# Side-chain substitutions in a minibinder for BtrW

A methionine lay exposed on a helix of the target, with acidic residues on one side and a patch of leucines nearby. The target was the serine/threonine-protein kinase BtrW from Burkholderiaceae, and the binder was a helical design of 84 residues. All structures and outcomes here came from computational prediction, and none was measured.

Target sequence: MNVTDTLDTQLDAQAPDIGELVNRLQALFDACGVPPALFQSFAMAFDEVISNIAAYGSAHDPIRIHVTVGADEVRAEVIDDGVAFDPLQLPDPDVTSALDDRAIGGLGVYLVRKMMDEVAYERREQLNCLSFRKRVAAQPDA

Starting binder: GREERLRRWKARFHESLAFIALGELTSDYFYEIFGEFDTPEARRFFAALDALYAARGTGEASERLREAQAAIDPLLDLLAPLIP

In silico complex, binder last:
């Protein structure tokens, strides 16, 4: 993958158009030659993260989205002015054989952490800054 | 809501399974995500996933793909109550 590019956009915090974001992300990843499976991982991660902000964050200003496709990784950042919330402090769900009495609320973040190589959170000047990245394996046929 | 998020999860994982059938994704993708779940639904899915991976790029891939797509749906249904 030798083409690099960025996407910088905003979504309404109360009713974010995740579909529009996903369409623009698809176009970015296609233009940069990002493998389709990686696009699916990022689309799911954005869906979980943004849906949580819209449902529970009480954010006032638009959610800021920044995506960088680099030579060997894709990195994303989601910034909102909602209540301070570090999803990485949620306990992992009990993933053993008895799922019906597990703690609710951690599964979406758990899946994001499993799909990404790194997830990081910072509360900065009244903003939640969640970042995630995934390495792009060199693909001979891509 | 939860129902729509579950539908989007299913659609995306179904497409990722199709990339396995084409030889463009390894089954490790699913093992990294779901490998720690120890339920009958997960075990059935991984059996179907392994069969799909073994059949990738062959004439059997389409049938194994449909089986794997069908097998992941009960696993995702089991997890749906855990979606906020």
């Amino acid at each position: 993958m030798n083409v690099t590019d960025t996407l910088d956009t905003q979504l309404d915090a109360q009713a974010p158009d995740i579909g529009e974001l996903v369409n623009r992300l698809q176009a970015l990843f296609d233009a940069c030659g990002v493998p389709p499976a990686l696009f699916q991982s990022f689309a799911m991660a954005f869906d979980e993260v943004i849906s949580n902000i819209a449902a529970y964050g009480s954010a006032h200003d638009p959610i800021r989205i920044h995506v960088t496709v680099g030579a060997d990784e894709v990195r994303a950042e989601v910034i909102d002015d909602g209540v301070a919330f570090d999803p990485l402090q949620l306990p992992d769900p009990d993933v053993t054989s008895a799922l019906d009495d597990r703690a609710i609320g951690g599964l979406g973040v758990y899946l994001v952490r499993k799909m990404m190589d790194e997830v990081a959170y910072e509360r900065r000047e009244q903003l939640n800054c969640l970042s995630f990245r995934k390495r792009v394996a060199a693909q001979p046929d891509a | 809501g939860r129902e729509e998020r579950l539908r989007r999860w299913k659609a995306r994982f179904h497409e990722s399974l199709a990339f396995i059938a084409l030889g463009e994704l390894t089954s490790d993708y699913f093992y990294e995500i779901f490998g720690e779940f120890d339920t009958p639904e997960a075990r059935r899915f991984f059996a179907a996933l392994d069969a799909l991976y073994a059949a990738r790029g062959t004439g059997e891939a389409s049938e194994r793909l449909r089986e794997a797509q069908a097998a992941i749906d009960p696993l995702l249904d089991l997890l749906a109550p855990l979606i906020p």

The binder's first helix covered that methionine, Met44, while its second and fourth helices reached target Met115 and Leu107. Each mutant was made from, and compared with, the best design so far, called the incumbent.

## Phe34His

The predicted result of Phe34His was that binding deteriorated. Both side chains only grazed target Leu111 from helix 2, but binder Tyr29 exchanged its hydrogen bond to target Ser41 for packing on Ala37. The more polar ring may have altered how the helix sat.

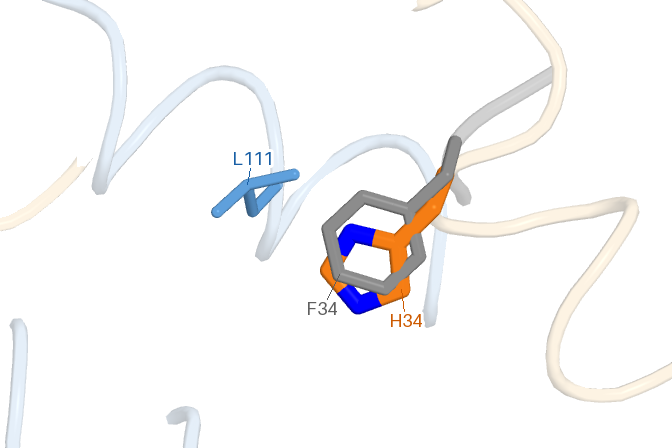
Phe34His near target Leu111, with the old side chain gray, the new one orange and the target blue. The close-ups each come from a single predicted structure, whose polar contacts are dashed; the text counts only contacts that most of the models share.

## Arg12Trp, Glu36Gln and Asp38Met

These substitutions left an about equally good binder in the prediction. Trp12 lost the hydrogen bond to target Gln40 but extended its packing to Asp47. Gln36 kept the hydrogen bond to target Tyr110 without the salt bridge to Lys114, and Met38 lost backbone bonds to target Val95 and Ser97. New packing may have offset the polar losses. The incumbent stayed.

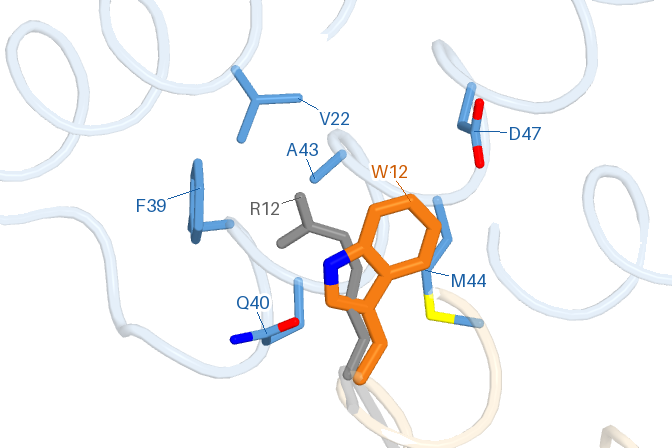
Arg12Trp beside target Gln40, Ala43, Met44 and Asp47.

## Arg8Tyr, Arg12Trp and Phe37Val

With these substitutions, predicted binding went down. Binder Arg8 had paired with target Asp47, Arg12 had bonded to target Gln40, and Phe37 had rested against target Val95 and Tyr110. The mutant could not be placed reliably, so the lost charges and reduced loop packing were only possible causes.

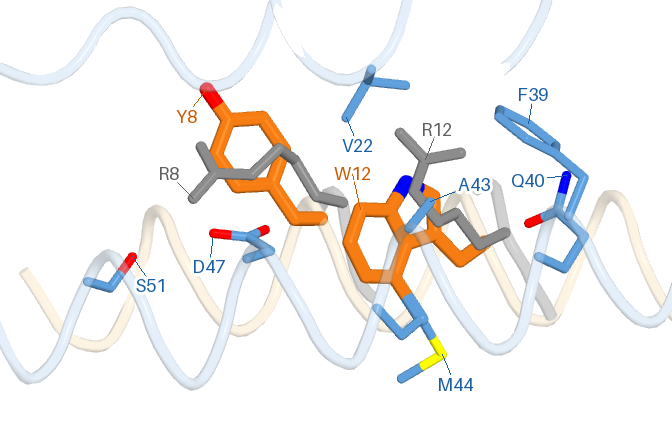
Arg12Trp and Arg8Tyr near target Gln40, Met44, Asp47 and Ser51.

## Asp38Gln

Carrying Asp38Gln, the binder was expected to attach about as firmly as before. This loop residue kept its backbone bond to target Val95 and its packing against Thr96, losing the bond to Ser97. Backbone contacts need no particular side chain, which may explain the tolerance. The substitution was not retained.

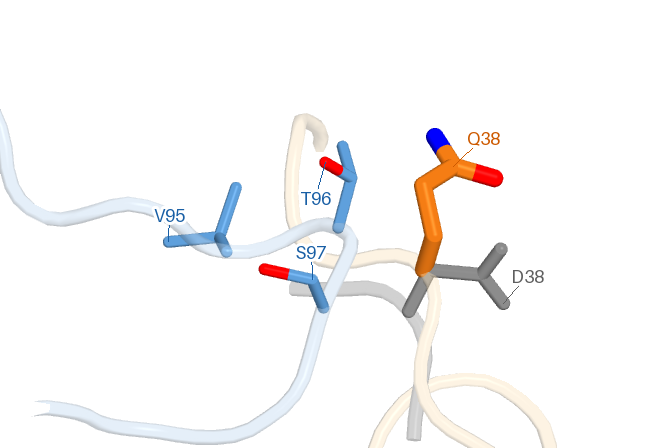
Asp38Gln beside target Val95, Thr96 and Ser97.

## Arg12Pro

Arg12Pro was a large predicted regression from the incumbent. Arginine had bonded to target Gln40 and lain across Ala43 and Met44, whereas the proline mutant had no dependable placement. Since tryptophan had been tolerated here in one combination, a likely cause was distortion of helix 1 by proline, which lacks a backbone amide hydrogen.

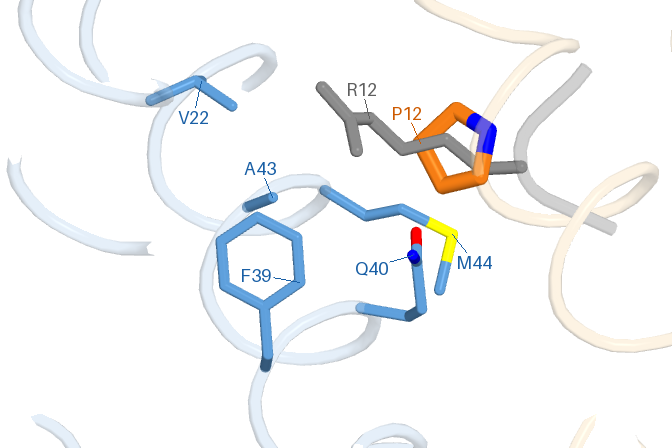
Arg12Pro near target Gln40, Ala43 and Met44.

## Glu24Thr, Pro74Ala and Pro84Gln

The takeaway for this combination was that predicted binding improved. At the binder's end, Pro84 had only brushed target Asn52, Tyr56 and Gly105, while the longer, polar Gln84 hydrogen-bonded to Tyr56. Loop position 24 and helix 4 position 74 made no lasting target contact in either form, although alanine may have steadied that helix. Their contributions could not be separated, and all three passed into the new incumbent.

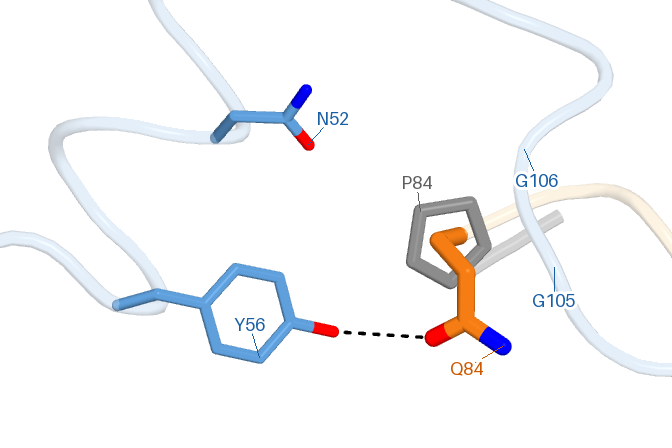
Pro84Gln beside target Asn52, Tyr56, Gly105 and Gly106.

## Ile33Trp

Ile33Trp left a binder predicted to be weaker. Isoleucine had touched target Met115 from helix 2, and tryptophan also reached Met44 and Leu111. Helix 1 gained contacts too, but binder Glu15 lost its bond to target Gln40, and binder Phe37 left target Tyr110. The bulky ring may have made room at the expense of the surrounding fit.

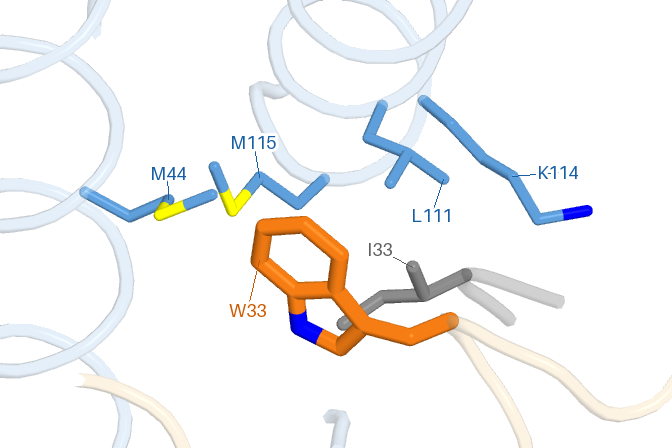
Ile33Trp among target Met44, Leu111, Lys114 and Met115.

## Gly57Arg

With Gly57Arg, predicted binding stayed put, as did the incumbent. Neither residue engaged the target steadily from this loop. The bond from binder Gln84 to target Tyr56 disappeared, suggesting that it was dispensable.

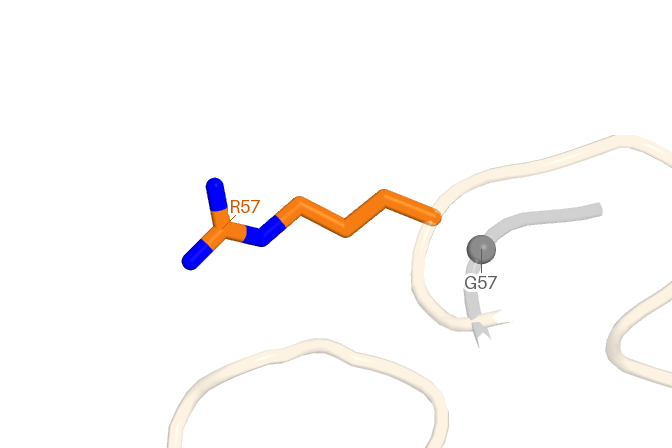
Gly57Arg, with no target residue near enough to draw.

## Phe13Gln and Pro81Ser

Carrying this pair, the binder was expected to attach far less firmly. Phe13 had pressed against target Met44, which glutamine scarcely reached, while position 81 stayed clear of the target. The binder shifted, and its Leu79 and Leu82 lost interactions with target Leu107. Aromatic rings pack well against methionine, so removing one was a plausible cause, though it was not tested alone.

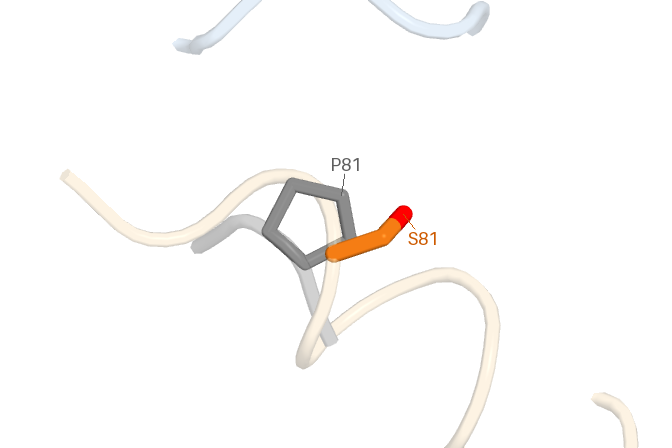
Pro81Ser, with the old binder laid onto the new pose and no target residue near enough to draw.

## Leu79Glu and Pro81Leu

This pair in helix 4 marked a computed regression from the incumbent. Glu79 still met target Leu107, but brought a charge to a nonpolar contact, and Leu81 found no partner. Binder Leu82 lost both its packing and its backbone bond with Leu107, suggesting that the end of the helix had been unsettled.

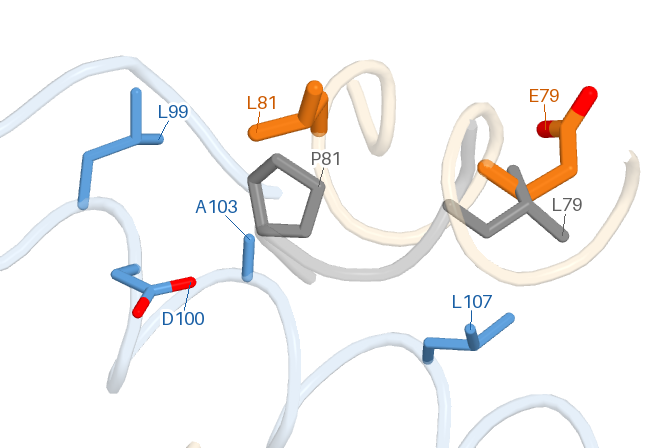
Leu79Glu and Pro81Leu near target Leu99, Asp100, Ala103 and Leu107.

## Arg5Ala and Gln84Glu

The result for this pair was that predicted binding deteriorated. Alanine removed the salt bridge from helix 1 to target Glu48, and Glu84 merely skimmed target Tyr56, where glutamine had bonded. Both changes made the binder more negative, probably a poor match for this acidic surface, even though binder Arg12 gained a salt bridge to target Asp47.

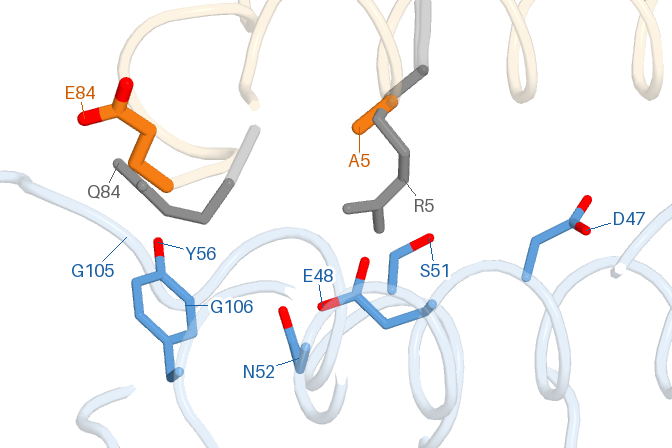
Gln84Glu and Arg5Ala near target Glu48, Ser51, Tyr56 and Gly105.

## Phe19His

Phe19His left a binder predicted to be stronger, and it became the incumbent. Both rings lay against target Pro36 from helix 1, and elsewhere binder Gln84 lost its bond to target Tyr56. These contacts did not explain the gain.

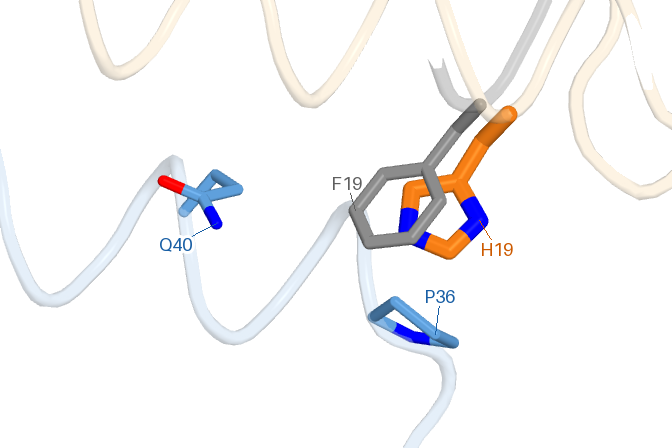
Phe19His beside target Pro36 and Gln40.

## Ile33Gln, Glu36Asp and Phe37Glu

With these substitutions, predicted binding went down sharply, and no trustworthy complex emerged. Binder Ile33 had covered target Met115, and binder Phe37 had covered target Val95 and Tyr110. Polar replacements probably suited those surfaces poorly, while the shorter Asp36 may have struggled to reach target Tyr110 and Lys114.

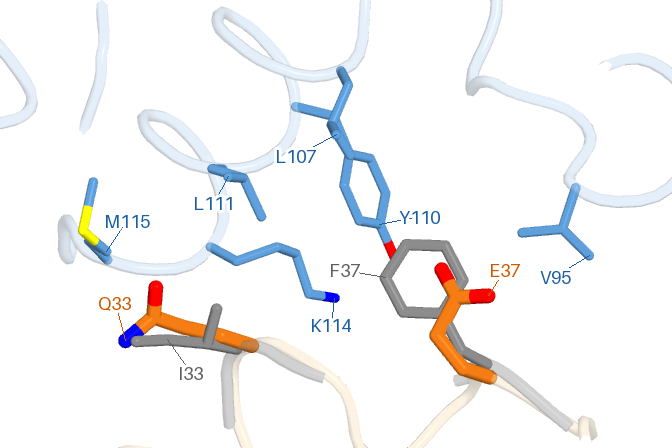
Ile33Gln and Phe37Glu, laid onto the earlier design's pose, near target Val95, Tyr110, Lys114 and Met115.

## Leu25Phe and Leu79Ile

Carrying this pair, the binder was expected to attach less firmly. Phe25 kept the loop's contact with target Ala37, while Ile79 kept target Leu107 but lost Val95. Among other rearrangements, binder Glu32 gained a salt bridge to target Lys134, and binder Phe34 and Leu82 lost packing on target Leu111 and Pro93, respectively. Shape apparently mattered even when nonpolar character was preserved.

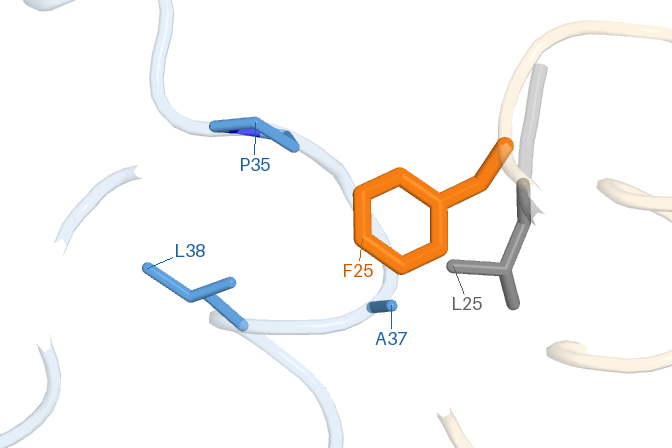
Leu25Phe beside target Pro35, Ala37 and Leu38.

## His19Phe, Leu78Gln and Leu82Gly

This mutant was a predicted step back from the incumbent. Binder Leu82 had nestled among target Pro93, Ala98, Ala103 and Leu107, with backbone bonds to Gly106 and Leu107. Glycine kept none of this, Gln78 lost target Leu99, and the binder moved. Phe19 still touched target Pro36 but reversed an earlier gain, so the missing leucines could not take all the blame.

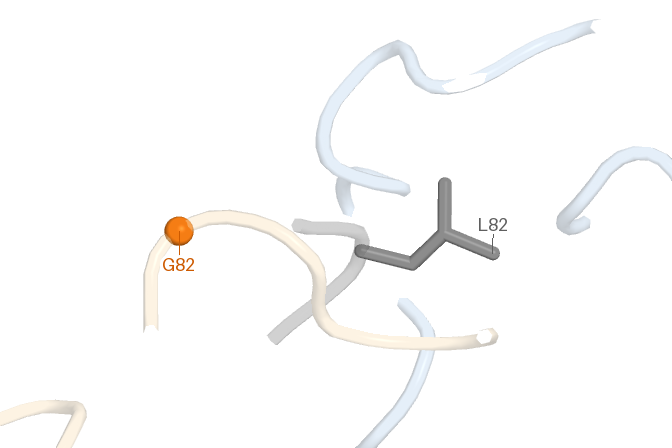
Leu82Gly, with the old binder laid onto the new pose and no target residue near enough to draw.

## Ile20Val and Leu25Ile

The takeaway for this pair was that predicted binding improved greatly. Ile25 reached target Pro36 as well as Ala37, while position 20 remained out of steady contact. Along helix 1, Arg5 and Arg8 gained hydrogen bonds to target Ser51, and Ser16 to target Gln40, although binder Tyr29 lost its bond to target Ser41. Together these small changes may have seated the helix better, and both were carried forward.

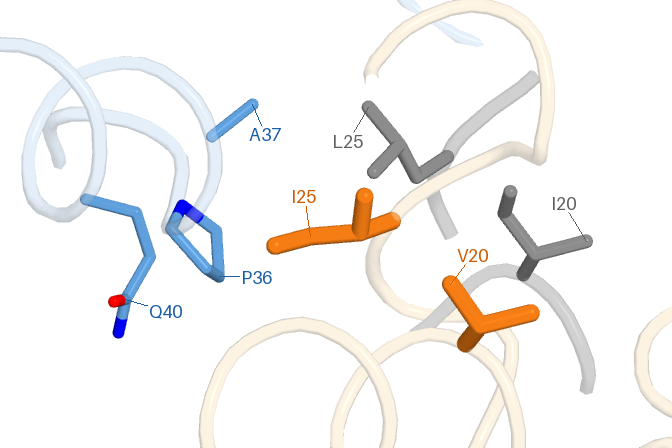
Leu25Ile and Ile20Val near target Pro36, Ala37 and Gln40.

## His19Trp, Leu82Phe and Gln84Leu

These substitutions left a far weaker binder in the prediction. Trp19 added packing on target Gln40, and Phe82 on target Val95 and Arg102. Leu84 traded a backbone bond to target Gly106 for contact with Tyr56 and Gly105. However, binder Arg12 and Glu15 lost interactions with target Gln40, and Arg5 its bond to target Ser51, suggesting that added bulk disturbed the polar contacts of helix 1.

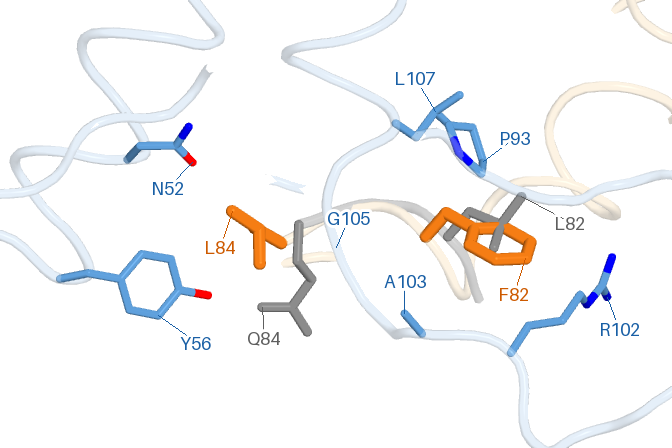
Leu82Phe and Gln84Leu among target Tyr56, Pro93, Arg102, Gly105 and Leu107.

## Arg8Glu and Ser16His

With this pair, predicted binding fell steeply. Arg8 had formed a salt bridge with target Asp47, whereas Glu8 placed a like charge beside it. His16 replaced serine's bond to target Gln40 with packing and a bond to the Ala37 backbone, and binder Ile25 lost target Pro36. Repulsion and crowding could both have contributed.

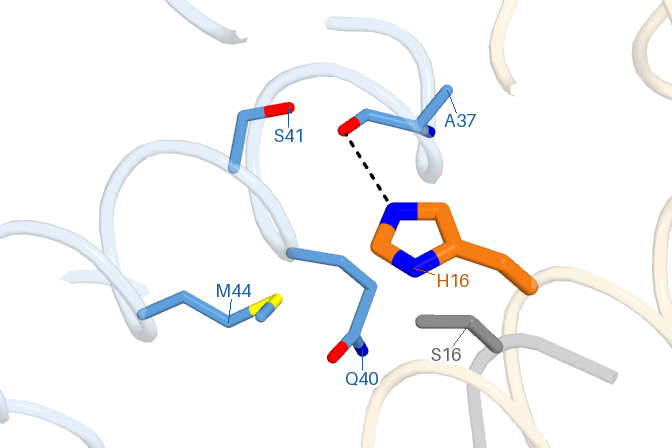
Ser16His beside target Ala37, Gln40, Ser41 and Met44.

## Phe13Tyr, Tyr29Thr and Ile83Leu

This mutant was a large computed regression from the incumbent, and its position on the target was uncertain. Binder Phe13 had met target Met44, Tyr29 had met target Ala37, and Ile83 had lightly touched target Leu107. An added hydroxyl near the methionine or a missing ring in helix 2 might have been responsible.

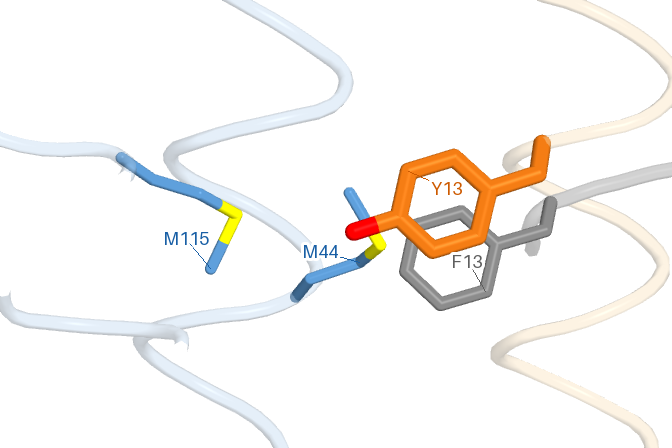
Phe13Tyr near target Met44 and Met115.

## The resulting design

The best design was the mutant that introduced Ile20Val and Leu25Ile on top of Glu24Thr, Pro74Ala, Pro84Gln and Phe19His. It was predicted to bind far better than the start, with a confidently modelled interface.

Final binder: GREERLRRWKARFHESLAHVALGTITSDYFYEIFGEFDTPEARRFFAALDALYAARGTGEASERLREAQAAIDALLDLLAPLIQ

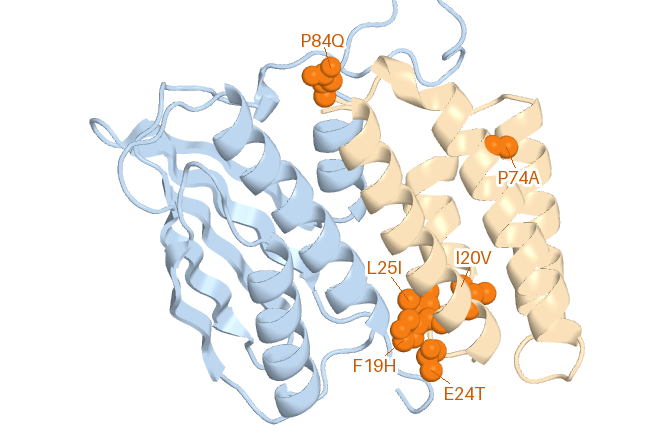
The final complex, with the target pale blue, the binder pale orange and side chains that differ from the start as orange spheres.

The predictions favored an unbroken first helix with aromatic Trp9 and Phe13 over target Met44, and positive Arg5 and Arg8 facing target Glu48 and Asp47. Polar Arg12, Glu15 and Ser16 on that helix bonded to target Gln40, while moderately sized His19 and Ile25 suited target Pro36. Nonpolar binder side chains completed the interface, with Ile33 on target Met115, Phe37 on target Val95 and Tyr110, and Leu79 and Leu82 on target Leu107.

The predictions disfavored proline at binder position 12, tryptophan at 33 and histidine at 34. Combined substitutions also argued, less directly, against negative charge facing the acidic patch, polar residues at the nonpolar contacts, and larger rings at positions 19, 25 and 82. Modest changes in shape that preserved the existing contacts generally fared better than added bulk.